The target is the transcription factor Pcc1 from a Candidatus Woesearchaeota archaeon.

Target sequence: MDYTCELIINLDCKEVEHFYKSLLPELENGERDRCEFSVHKLKDKIKINIKAKDSVALRATLNNITKLFTVYEKIAQTRNSGF

Starting binder sequence: DDEVLMKLRVSVKDKKKGKEYEFEITIYRAKENEKKVEEQAEKILAEFEAEVGDEELAESYIKRVEDALSKGDYSEVFLIMVDMILTLLDKLAQ

This is the structural model for those sequences.
């Protein structure tokens, strides 16, 4: 089976660059030989296109991206709480 | 739009069976959109029950989604929904 994904992550414009720089080495170190990636950085979002040969590779990739994003989401929630 | 946290579209082509599958998830930040997220999970689970027939596993996914939503852990909701979709696709490929 051939898996194709488009993942869009919305971020505060102040965090986009930092997340993007963290994301690139994570993708390079992951399922590189079983996945193809393209990453598009925008002002307030990141778009990731993934082509995977199997569900194991896709699952691992999506888990890693989401775990990384969770760090940035928690930081943003802390800032928005004020105080 | 402003409240969208994450959006995923998965497209799968099973050339061996000549079938195509497509799933879409949208995770929102705002609590008033939790019902939309639950409806997405229920739709996927209905397909899971029809194709796989594992009622206990489907029930466990429902409880995991509800628990994550109650905690406001939308990244966990996303991961649970990804797990459901990929598990369903793995069963369909067998």
């Amino acid at each position: 089976m051939d898996y194709t994904c488009e993942l869009i992550i919305n971020l505060d414009c102040k965090e986009v660059e930092h997340f993007y720089k963290s994301l690139l080495p994570e993708l390079e170190n992951g399922e590189r030989d079983r996945c193809e990636f393209s990453v598009h950085k925008l002002k307030d979002k990141i778009k990731i296109n993934i082509k995977a040969k199997d569900s194991v590779a896709l699952r691992a990739t999506l888990n890693n991206i989401t775990k990384l994003f969770t760090v940035y989401e928690k930081i943003a929630q802390t800032r928005n709480s004020g105080f | 739009d402003d409240e969208v946290l994450m959006k995923l579209r998965v497209s799968v082509k099973d050339k061996k069976k000549g079938k195509e599958y497509e799933f879409e998830i949208t995770i929102y930040r705002a609590k008033e959109n939790e019902k939309k997220v639950e409806e997405q999970a229920e739709k996927i689970l209905a397909e899971f029950e029809a194709e796989v027939g594992d009622e206990e596993l489907a029930e466990s996914y429902i409880k995991r989604v509800e628990d994550a939503l109650s905690k406001g852990d939308y990244s966990e909701v996303f991961l649970i929904m990804v797990d459901m979709i990929l598990t369903l696709l793995d069963k369909l490929a067998q």

Every structure and every change in binding described here is a computed prediction, and none has been measured.

The first candidate makes one substitution, K13F, in the binder's first strand, where Lys13 only grazes target Met1 and Asp2. It ranks better than the start and becomes the working design. Phe13 forms a backbone hydrogen bond with target Asp2, and binder Ser11 adds a hydrogen bond to target Thr4. Phenylalanine suits β-strands, so it may help the two strands pair at this end.

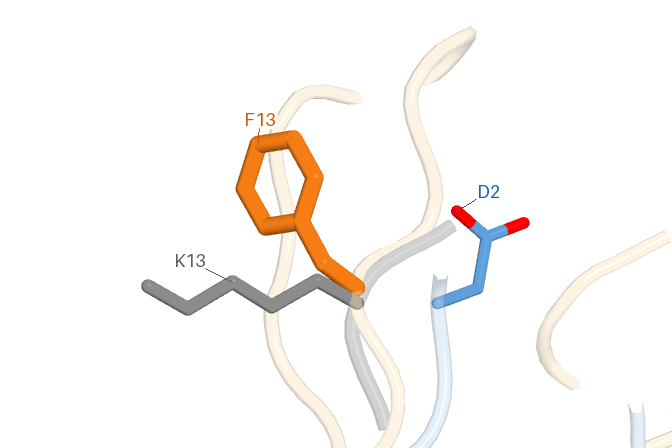
K13F beside target Asp2, with the old side chain in gray, the new one in orange and the target in blue. The close-ups each come from a single predicted structure, whose polar contacts are dashed; some don't hold up in repeat predictions, and the text doesn't count them.

L5I, M6Q and R9E alter the same strand. Leu5 bonds to the backbone of target Asn10, Leu5 and Met6 rest on target Phe69, and Arg9 holds target Glu6 by a backbone bond and a salt bridge. The candidate scores far below the working design. The binder shifts: Ile5 has no stable contact, and Glu9 pairs with target Ile8. Repulsion from target Glu6 may help push the strand out of register.

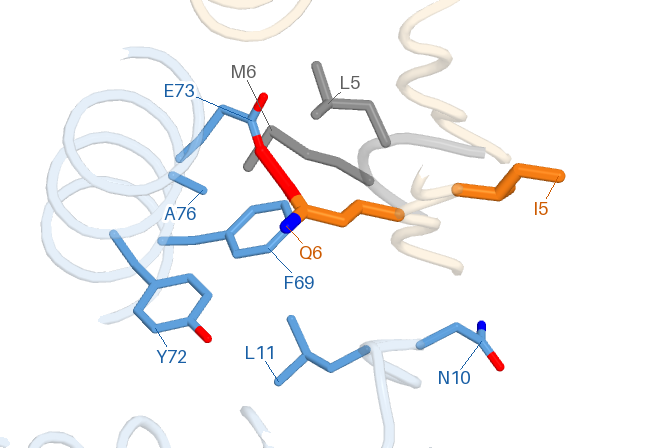
M6Q and L5I in superimposed binders, near target Asn10, Phe69 and Glu73.

The next candidate combines L8K, F13L and D90H. Leu8 lies against target Cys5, Leu7 and Leu62, Phe13 pairs with target Asp2, and Asp90, in the binder's third helix, hydrogen bonds to target Tyr3 and Ser55. The result ranks far worse, and no reliable binding arrangement emerges. Burying a charged lysine among nonpolar side chains is a plausible cause, though it is not tested alone.

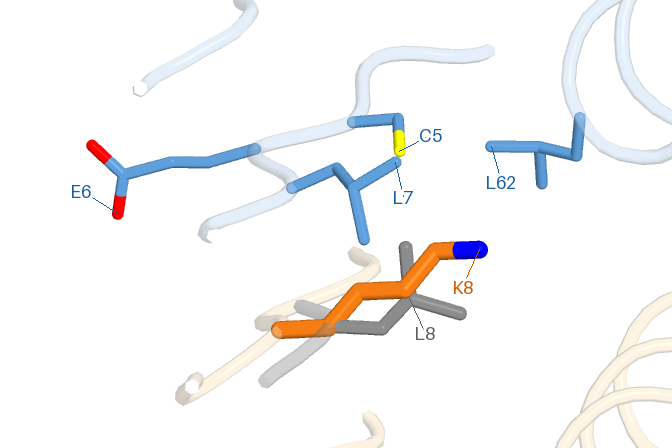
L8K superimposed on the working design's complex, with target Cys5, Leu7 and Leu62.

V4I, L8Y and L86F enlarge three side chains. Val4 bonds through its backbone to target Asn10, Leu8 occupies the nonpolar patch just described, and Leu86, in the third helix, meets target Tyr3, Leu58 and Arg59. This candidate falls far below the working design. Ile4 keeps its bond, but Tyr8 retains only target Leu7, and Phe86 trades target Tyr3 for Ser55 and Leu62. The rings may be too bulky for spaces that fit leucine.

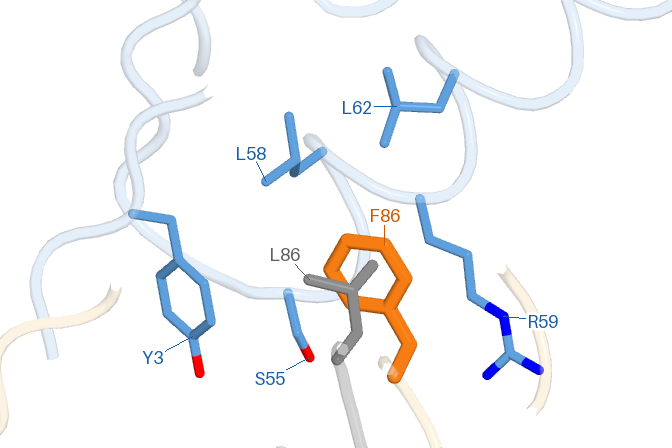
L86F among target Tyr3, Ser55, Leu58, Arg59 and Leu62.

With V10A, L86M and L89V, the residues replaced are Val10, which touches target Cys5, and Leu86 and Leu89, which share target Tyr3. The candidate ranks far worse. Met86 preserves the leucine's contacts, but Ala10 and Val89 hardly reach the target, suggesting that the shorter side chains leave gaps.

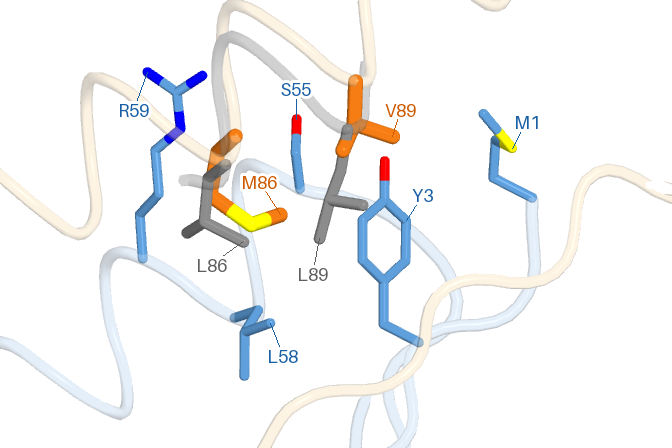
L86M and L89V near target Tyr3, Leu58 and Arg59.

K7L, R9W and V10D fall in the middle of the strand, where Lys7 and Arg9 pair with target Ile8 and Glu6, and Val10 meets target Cys5. The candidate scores far below the working design. The binder sits differently, with no lasting contact from any of the new residues. Aspartate favors neither strands nor nonpolar surroundings, which makes Asp10 a likely contributor.

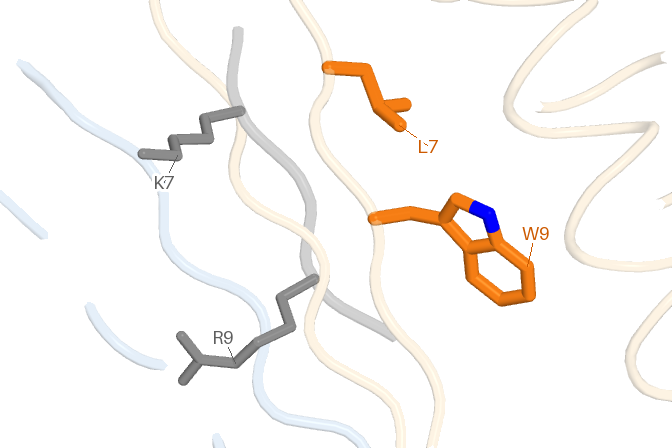
K7L and R9W in superimposed binders, with no target residue near enough to draw.

Next come R9F, F13Y and F78L. Arg9 and Phe13 pair with target Glu6 and Asp2, while Phe78, in the third helix, leans on target Leu7 and Thr66. The ranking is about level, and the working design stays. Both backbone bonds survive, although the salt bridge disappears and Leu78 makes only glancing contact. Either these side-chain contacts are dispensable here, or gains such as new packing on target Met1 offset them.

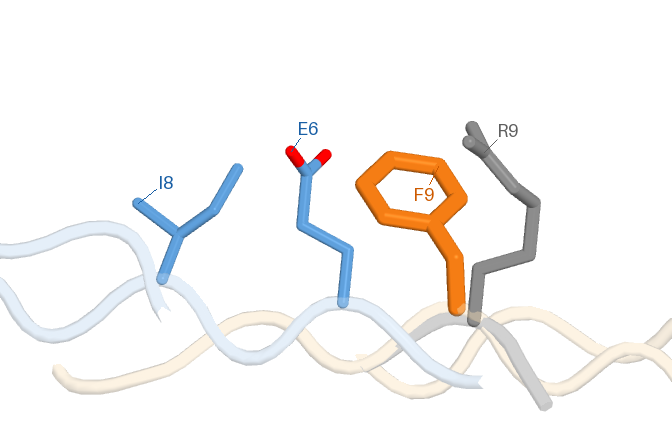
R9F opposite target Glu6 and Ile8.

Another candidate carries V10T, R29H and L86W. Val10 rests on target Cys5, loop residue Arg29 brushes target Asn10 and Glu73, and Leu86 contacts target Tyr3, Leu58 and Arg59. It ranks far worse. Thr10 bonds to the backbone of target Thr4, and His29 makes no consistent contact. Trp86 keeps the leucine's partners, but binder Phe78 and Val82 lose target Leu7 and Leu62, as though the large ring props the helix away.

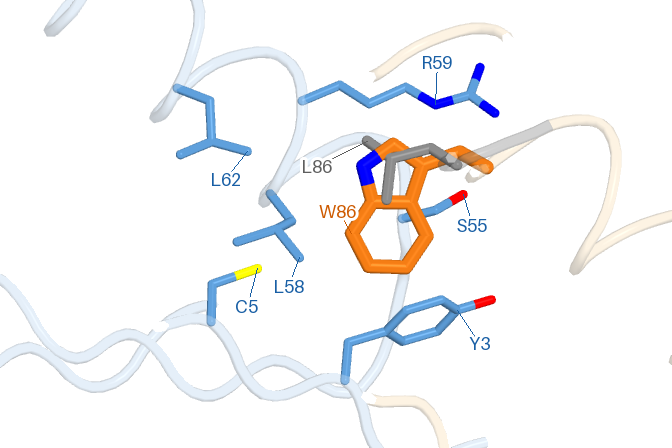
L86W with target Tyr3, Leu58, Arg59 and Leu62.

K7M, V12A and S75F involve both strand and helix. Lys7 pairs with the backbone of target Ile8, Val12 touches target Asp2 and Tyr3, and Ser75 hydrogen bonds to target Thr70. The candidate scores above the working design, and all three substitutions are kept. Met7 adds side-chain packing on target Ile8, Ala12 still meets target Tyr3, and Phe75 spreads across target Thr66, Phe69, Thr70 and Glu73. Covering more nonpolar surface probably helps, but the credit belongs to the set.

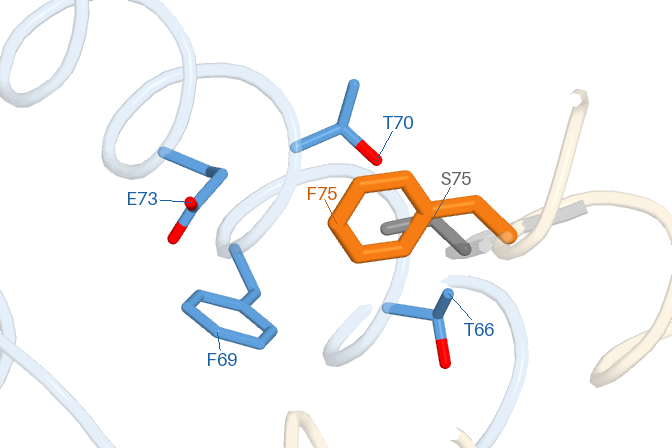
S75F against target Thr66, Phe69, Thr70 and Glu73.

D14E, L79E and L86Y follow. Asp14 touches target Met1, Leu79 lies on target Asn63 and Thr66, and Leu86 sits against target Leu58 and Arg59. This combination ranks worse. Glu14 keeps its contact and Tyr86 reaches more residues, but Glu79 disengages, and binder Lys15 comes near target Lys53. Lost helix packing and repulsion between the lysines may outweigh the added contacts.

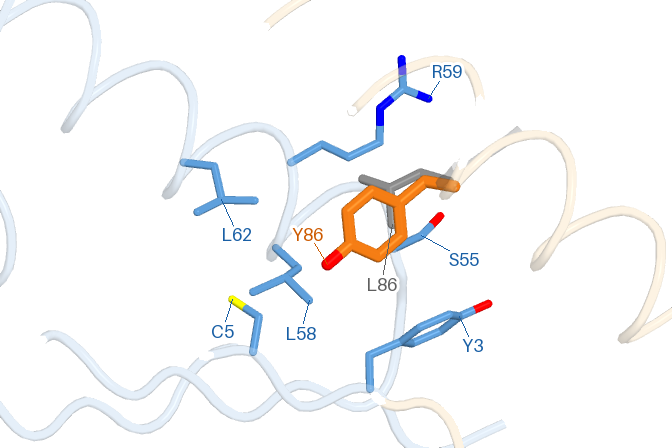
L86Y among target Tyr3, Ser55, Leu58, Arg59 and Leu62.

Of the residues replaced in V37I, M84V and A93I, only Ala93, at the end of the third helix, has a steady partner, target Met1. The candidate ranks better and takes over as the working design. Ile93 packs on target Tyr3, and binder Asp90 regains a hydrogen bond to that tyrosine. The larger nonpolar side chain may secure the helix end. Ile37 and Val84 stay off the interface, though they could act through the binder's fold.

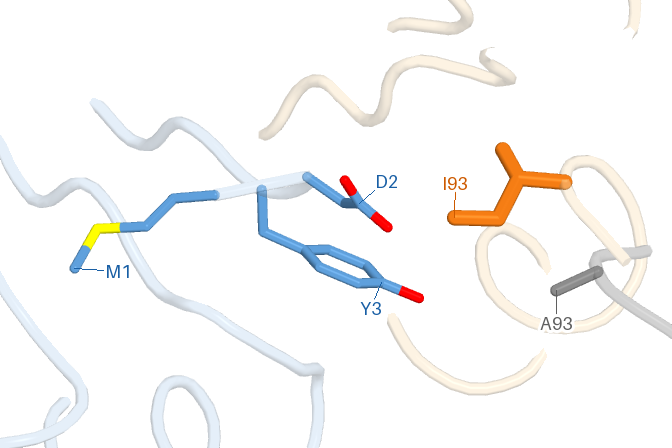
A93I near target Met1, Asp2 and Tyr3.

M7W, F78V and D90V replace Met7, on target Ile8, Phe78, on target Leu7 and Thr66, and Asp90, bonded to target Tyr3 and Ser55. The candidate scores far below the working design. Trp7 adds contact with target Glu6, but Val78 no longer reaches target Leu7, and Val90 cannot make the aspartate's hydrogen bonds. Loosening the helix at two points is a likely explanation.

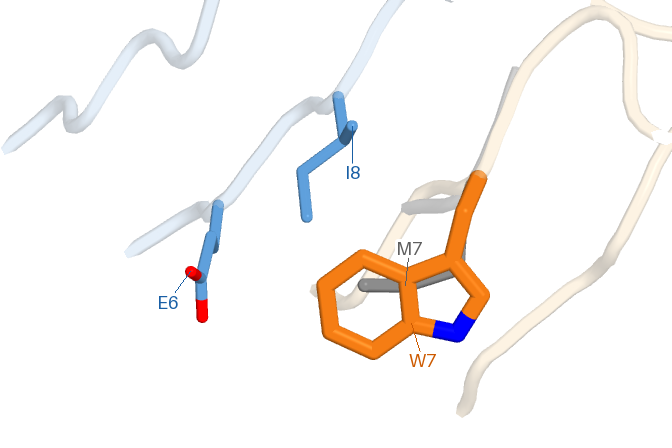
M7W beside target Glu6 and Ile8.

F13I, made alone, replaces the residue paired with the backbone of target Asp2. The ranking is essentially unchanged, so Phe13 stays. Ile13 keeps the bond and also packs on that aspartate. The position seems to need a strand-favoring residue more than an aromatic ring.

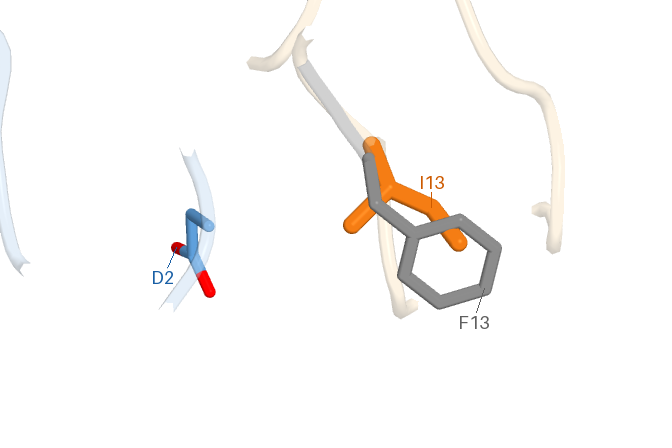
F13I next to target Asp2.

V10I adds one carbon to a side chain that now only skims target Thr4, Cys5 and Leu58. The candidate ranks worse. Ile10 makes similarly faint contacts, extending to target Leu62, while binder Phe78 loses target Leu7. Even this small addition may disturb how the binder's strand and helix settle together on the target.

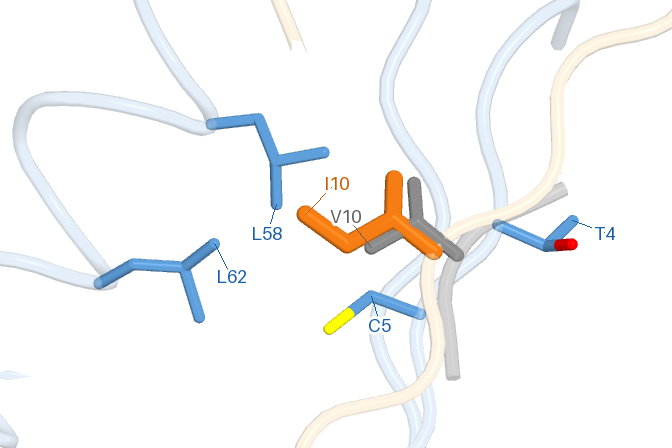
V10I near target Thr4, Cys5, Leu58 and Leu62.

In the candidate with L5F, F75Y and V82L, the outgoing Leu5 and Phe75 both touch target Phe69 and Glu73, and Val82 touches target Leu62. It scores below the working design. Tyr75 and Leu82 keep their partners, but Phe5 loses target Glu73, and binder Leu8, Leu79 and Leu86 each shed a contact. Extra bulk may be unsettling the neighboring packing.

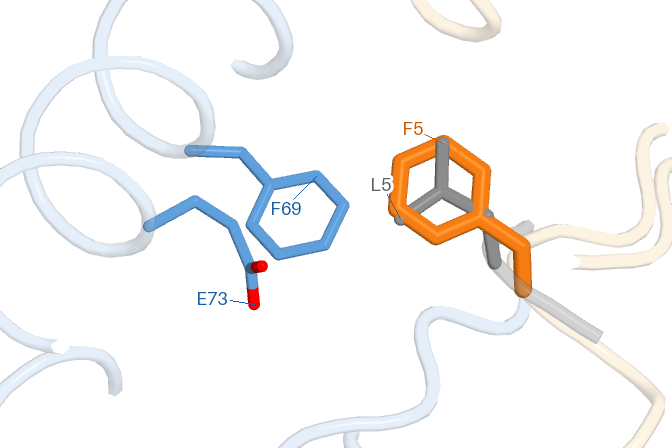
L5F with target Phe69 and Glu73.

L86N, L89I and D90E cluster late in the third helix. All three original residues contact target Tyr3, with Leu86 also on target Leu58 and Arg59, and Asp90 bonded to target Ser55. The candidate ranks far worse. Ile89 stays in place, but polar Asn86 scarcely engages, and Glu90 bonds only to the serine. The loss of leucine's nonpolar packing probably contributes.

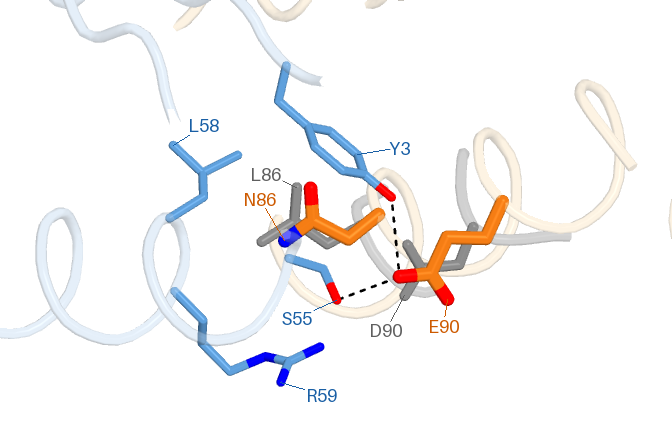
L86N and D90E near target Tyr3, Ser55, Leu58 and Arg59.

L5F appears again, with R9N and L89Y. Leu5 lies on target Phe69 and Glu73, Arg9 forms its salt bridge with target Glu6, and Leu89 meets target Tyr3. Together the substitutions score far below the working design. Phe5 and Tyr89 hold the old contacts, but Asn9 keeps only the backbone bond, and binder Ile93 loses target Tyr3. Tyr89 may crowd it out, although the contacts do not fully explain so large a drop.

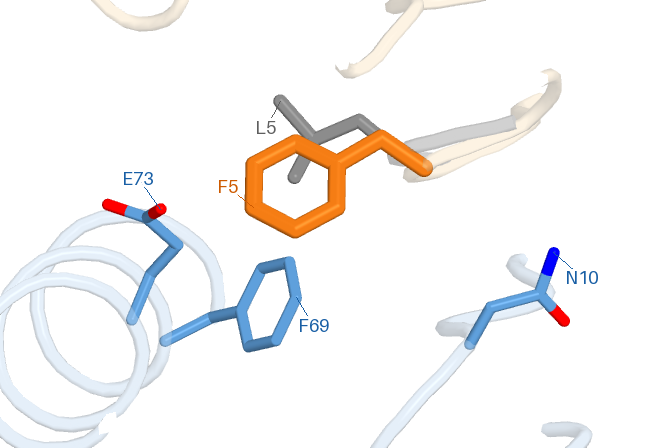
L5F beside target Asn10, Phe69 and Glu73.

L8I, V10S and D83N change Leu8, on target Leu7 and Leu62, the lightly engaged Val10, and Asp83, which forms a salt bridge from the third helix to target Arg59. The candidate ranks far worse. Ile8 loses target Leu62, Ser10 remains marginal, and Asn83 offers the arginine only a neutral hydrogen bond. Poorer nonpolar fit and the missing charge may both matter.

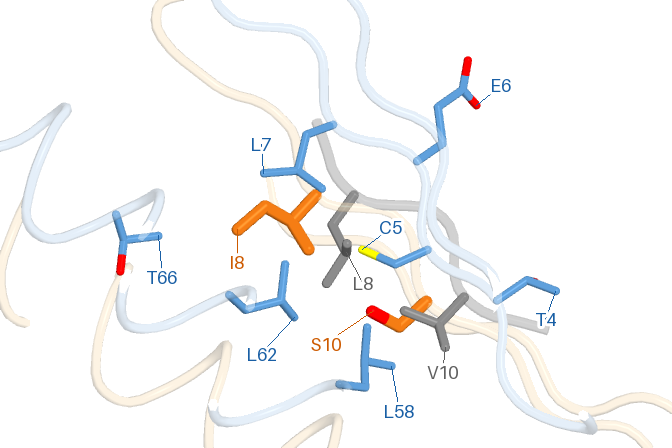
L8I and V10S near target Cys5, Leu7, Leu58 and Leu62.

R9W, on its own, replaces the arginine that holds target Glu6 through both backbone and side chain. It scores below the working design. Trp9 keeps the backbone bond but loses the salt bridge. The charge pair therefore seems useful, though not indispensable, since Phe9 is tolerated in an earlier combination.

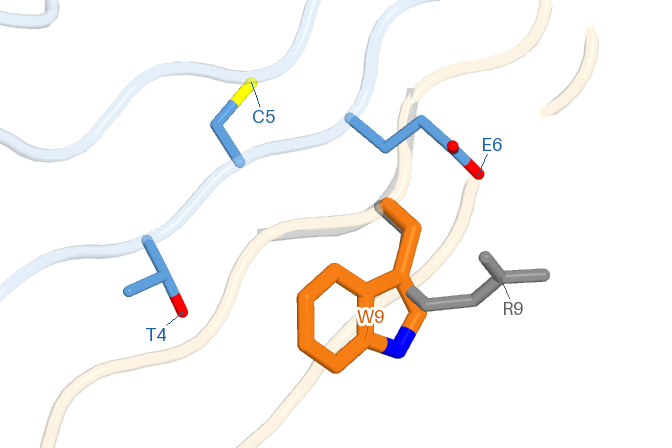
R9W opposite target Thr4, Cys5 and Glu6.

The best design overall carries K7M, V12A, K13F, V37I, S75F, M84V and A93I. It ranks far better than the start in predicted binding, and its interface is modelled with confidence.

Final binder sequence: DDEVLMMLRVSAFDKKKGKEYEFEITIYRAKENEKKIEEQAEKILAEFEAEVGDEELAESYIKRVEDALSKGDYFEVFLIMVDVILTLLDKLIQ

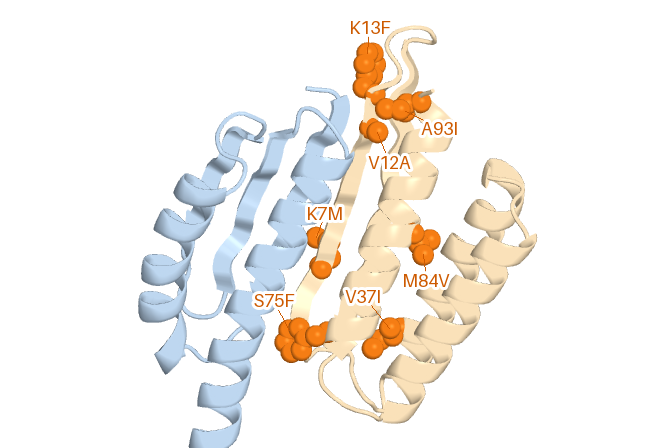
The final complex, with the target in pale blue, the binder in pale orange and the substituted side chains as orange spheres.

For this target, the predictions favor a binder strand paired along the target's edge strand, with binder positions 5, 7, 9, 11 and 13 bonding to the backbones of target Asn10, Ile8, Glu6, Thr4 and Asp2. Phenylalanine or isoleucine suits position 13, arginine at 9 complements target Glu6, and methionine at 7 covers target Ile8. Leu8 and Val10 supply nonpolar side chains of moderate size, and valine is preferred even to isoleucine at 10.

Alongside the strand, the predictions favor a helix with a nonpolar face: Phe75 on target Phe69 and Thr70, Phe78 and Leu79 around target Thr66, Val82 on target Leu62, Leu86 on target Leu58, and Leu89 and Ile93 on target Tyr3. Binder Asp83 pairs with target Arg59, and binder Asp90 bonds to target Tyr3 and Ser55.

The changes to avoid are charged or polar residues at binder positions 8, 10, 79 and 86, aromatic rings at 5, 8 and 86, and replacement of either helix aspartate. Most of these appear only in combinations, so their individual costs remain uncertain.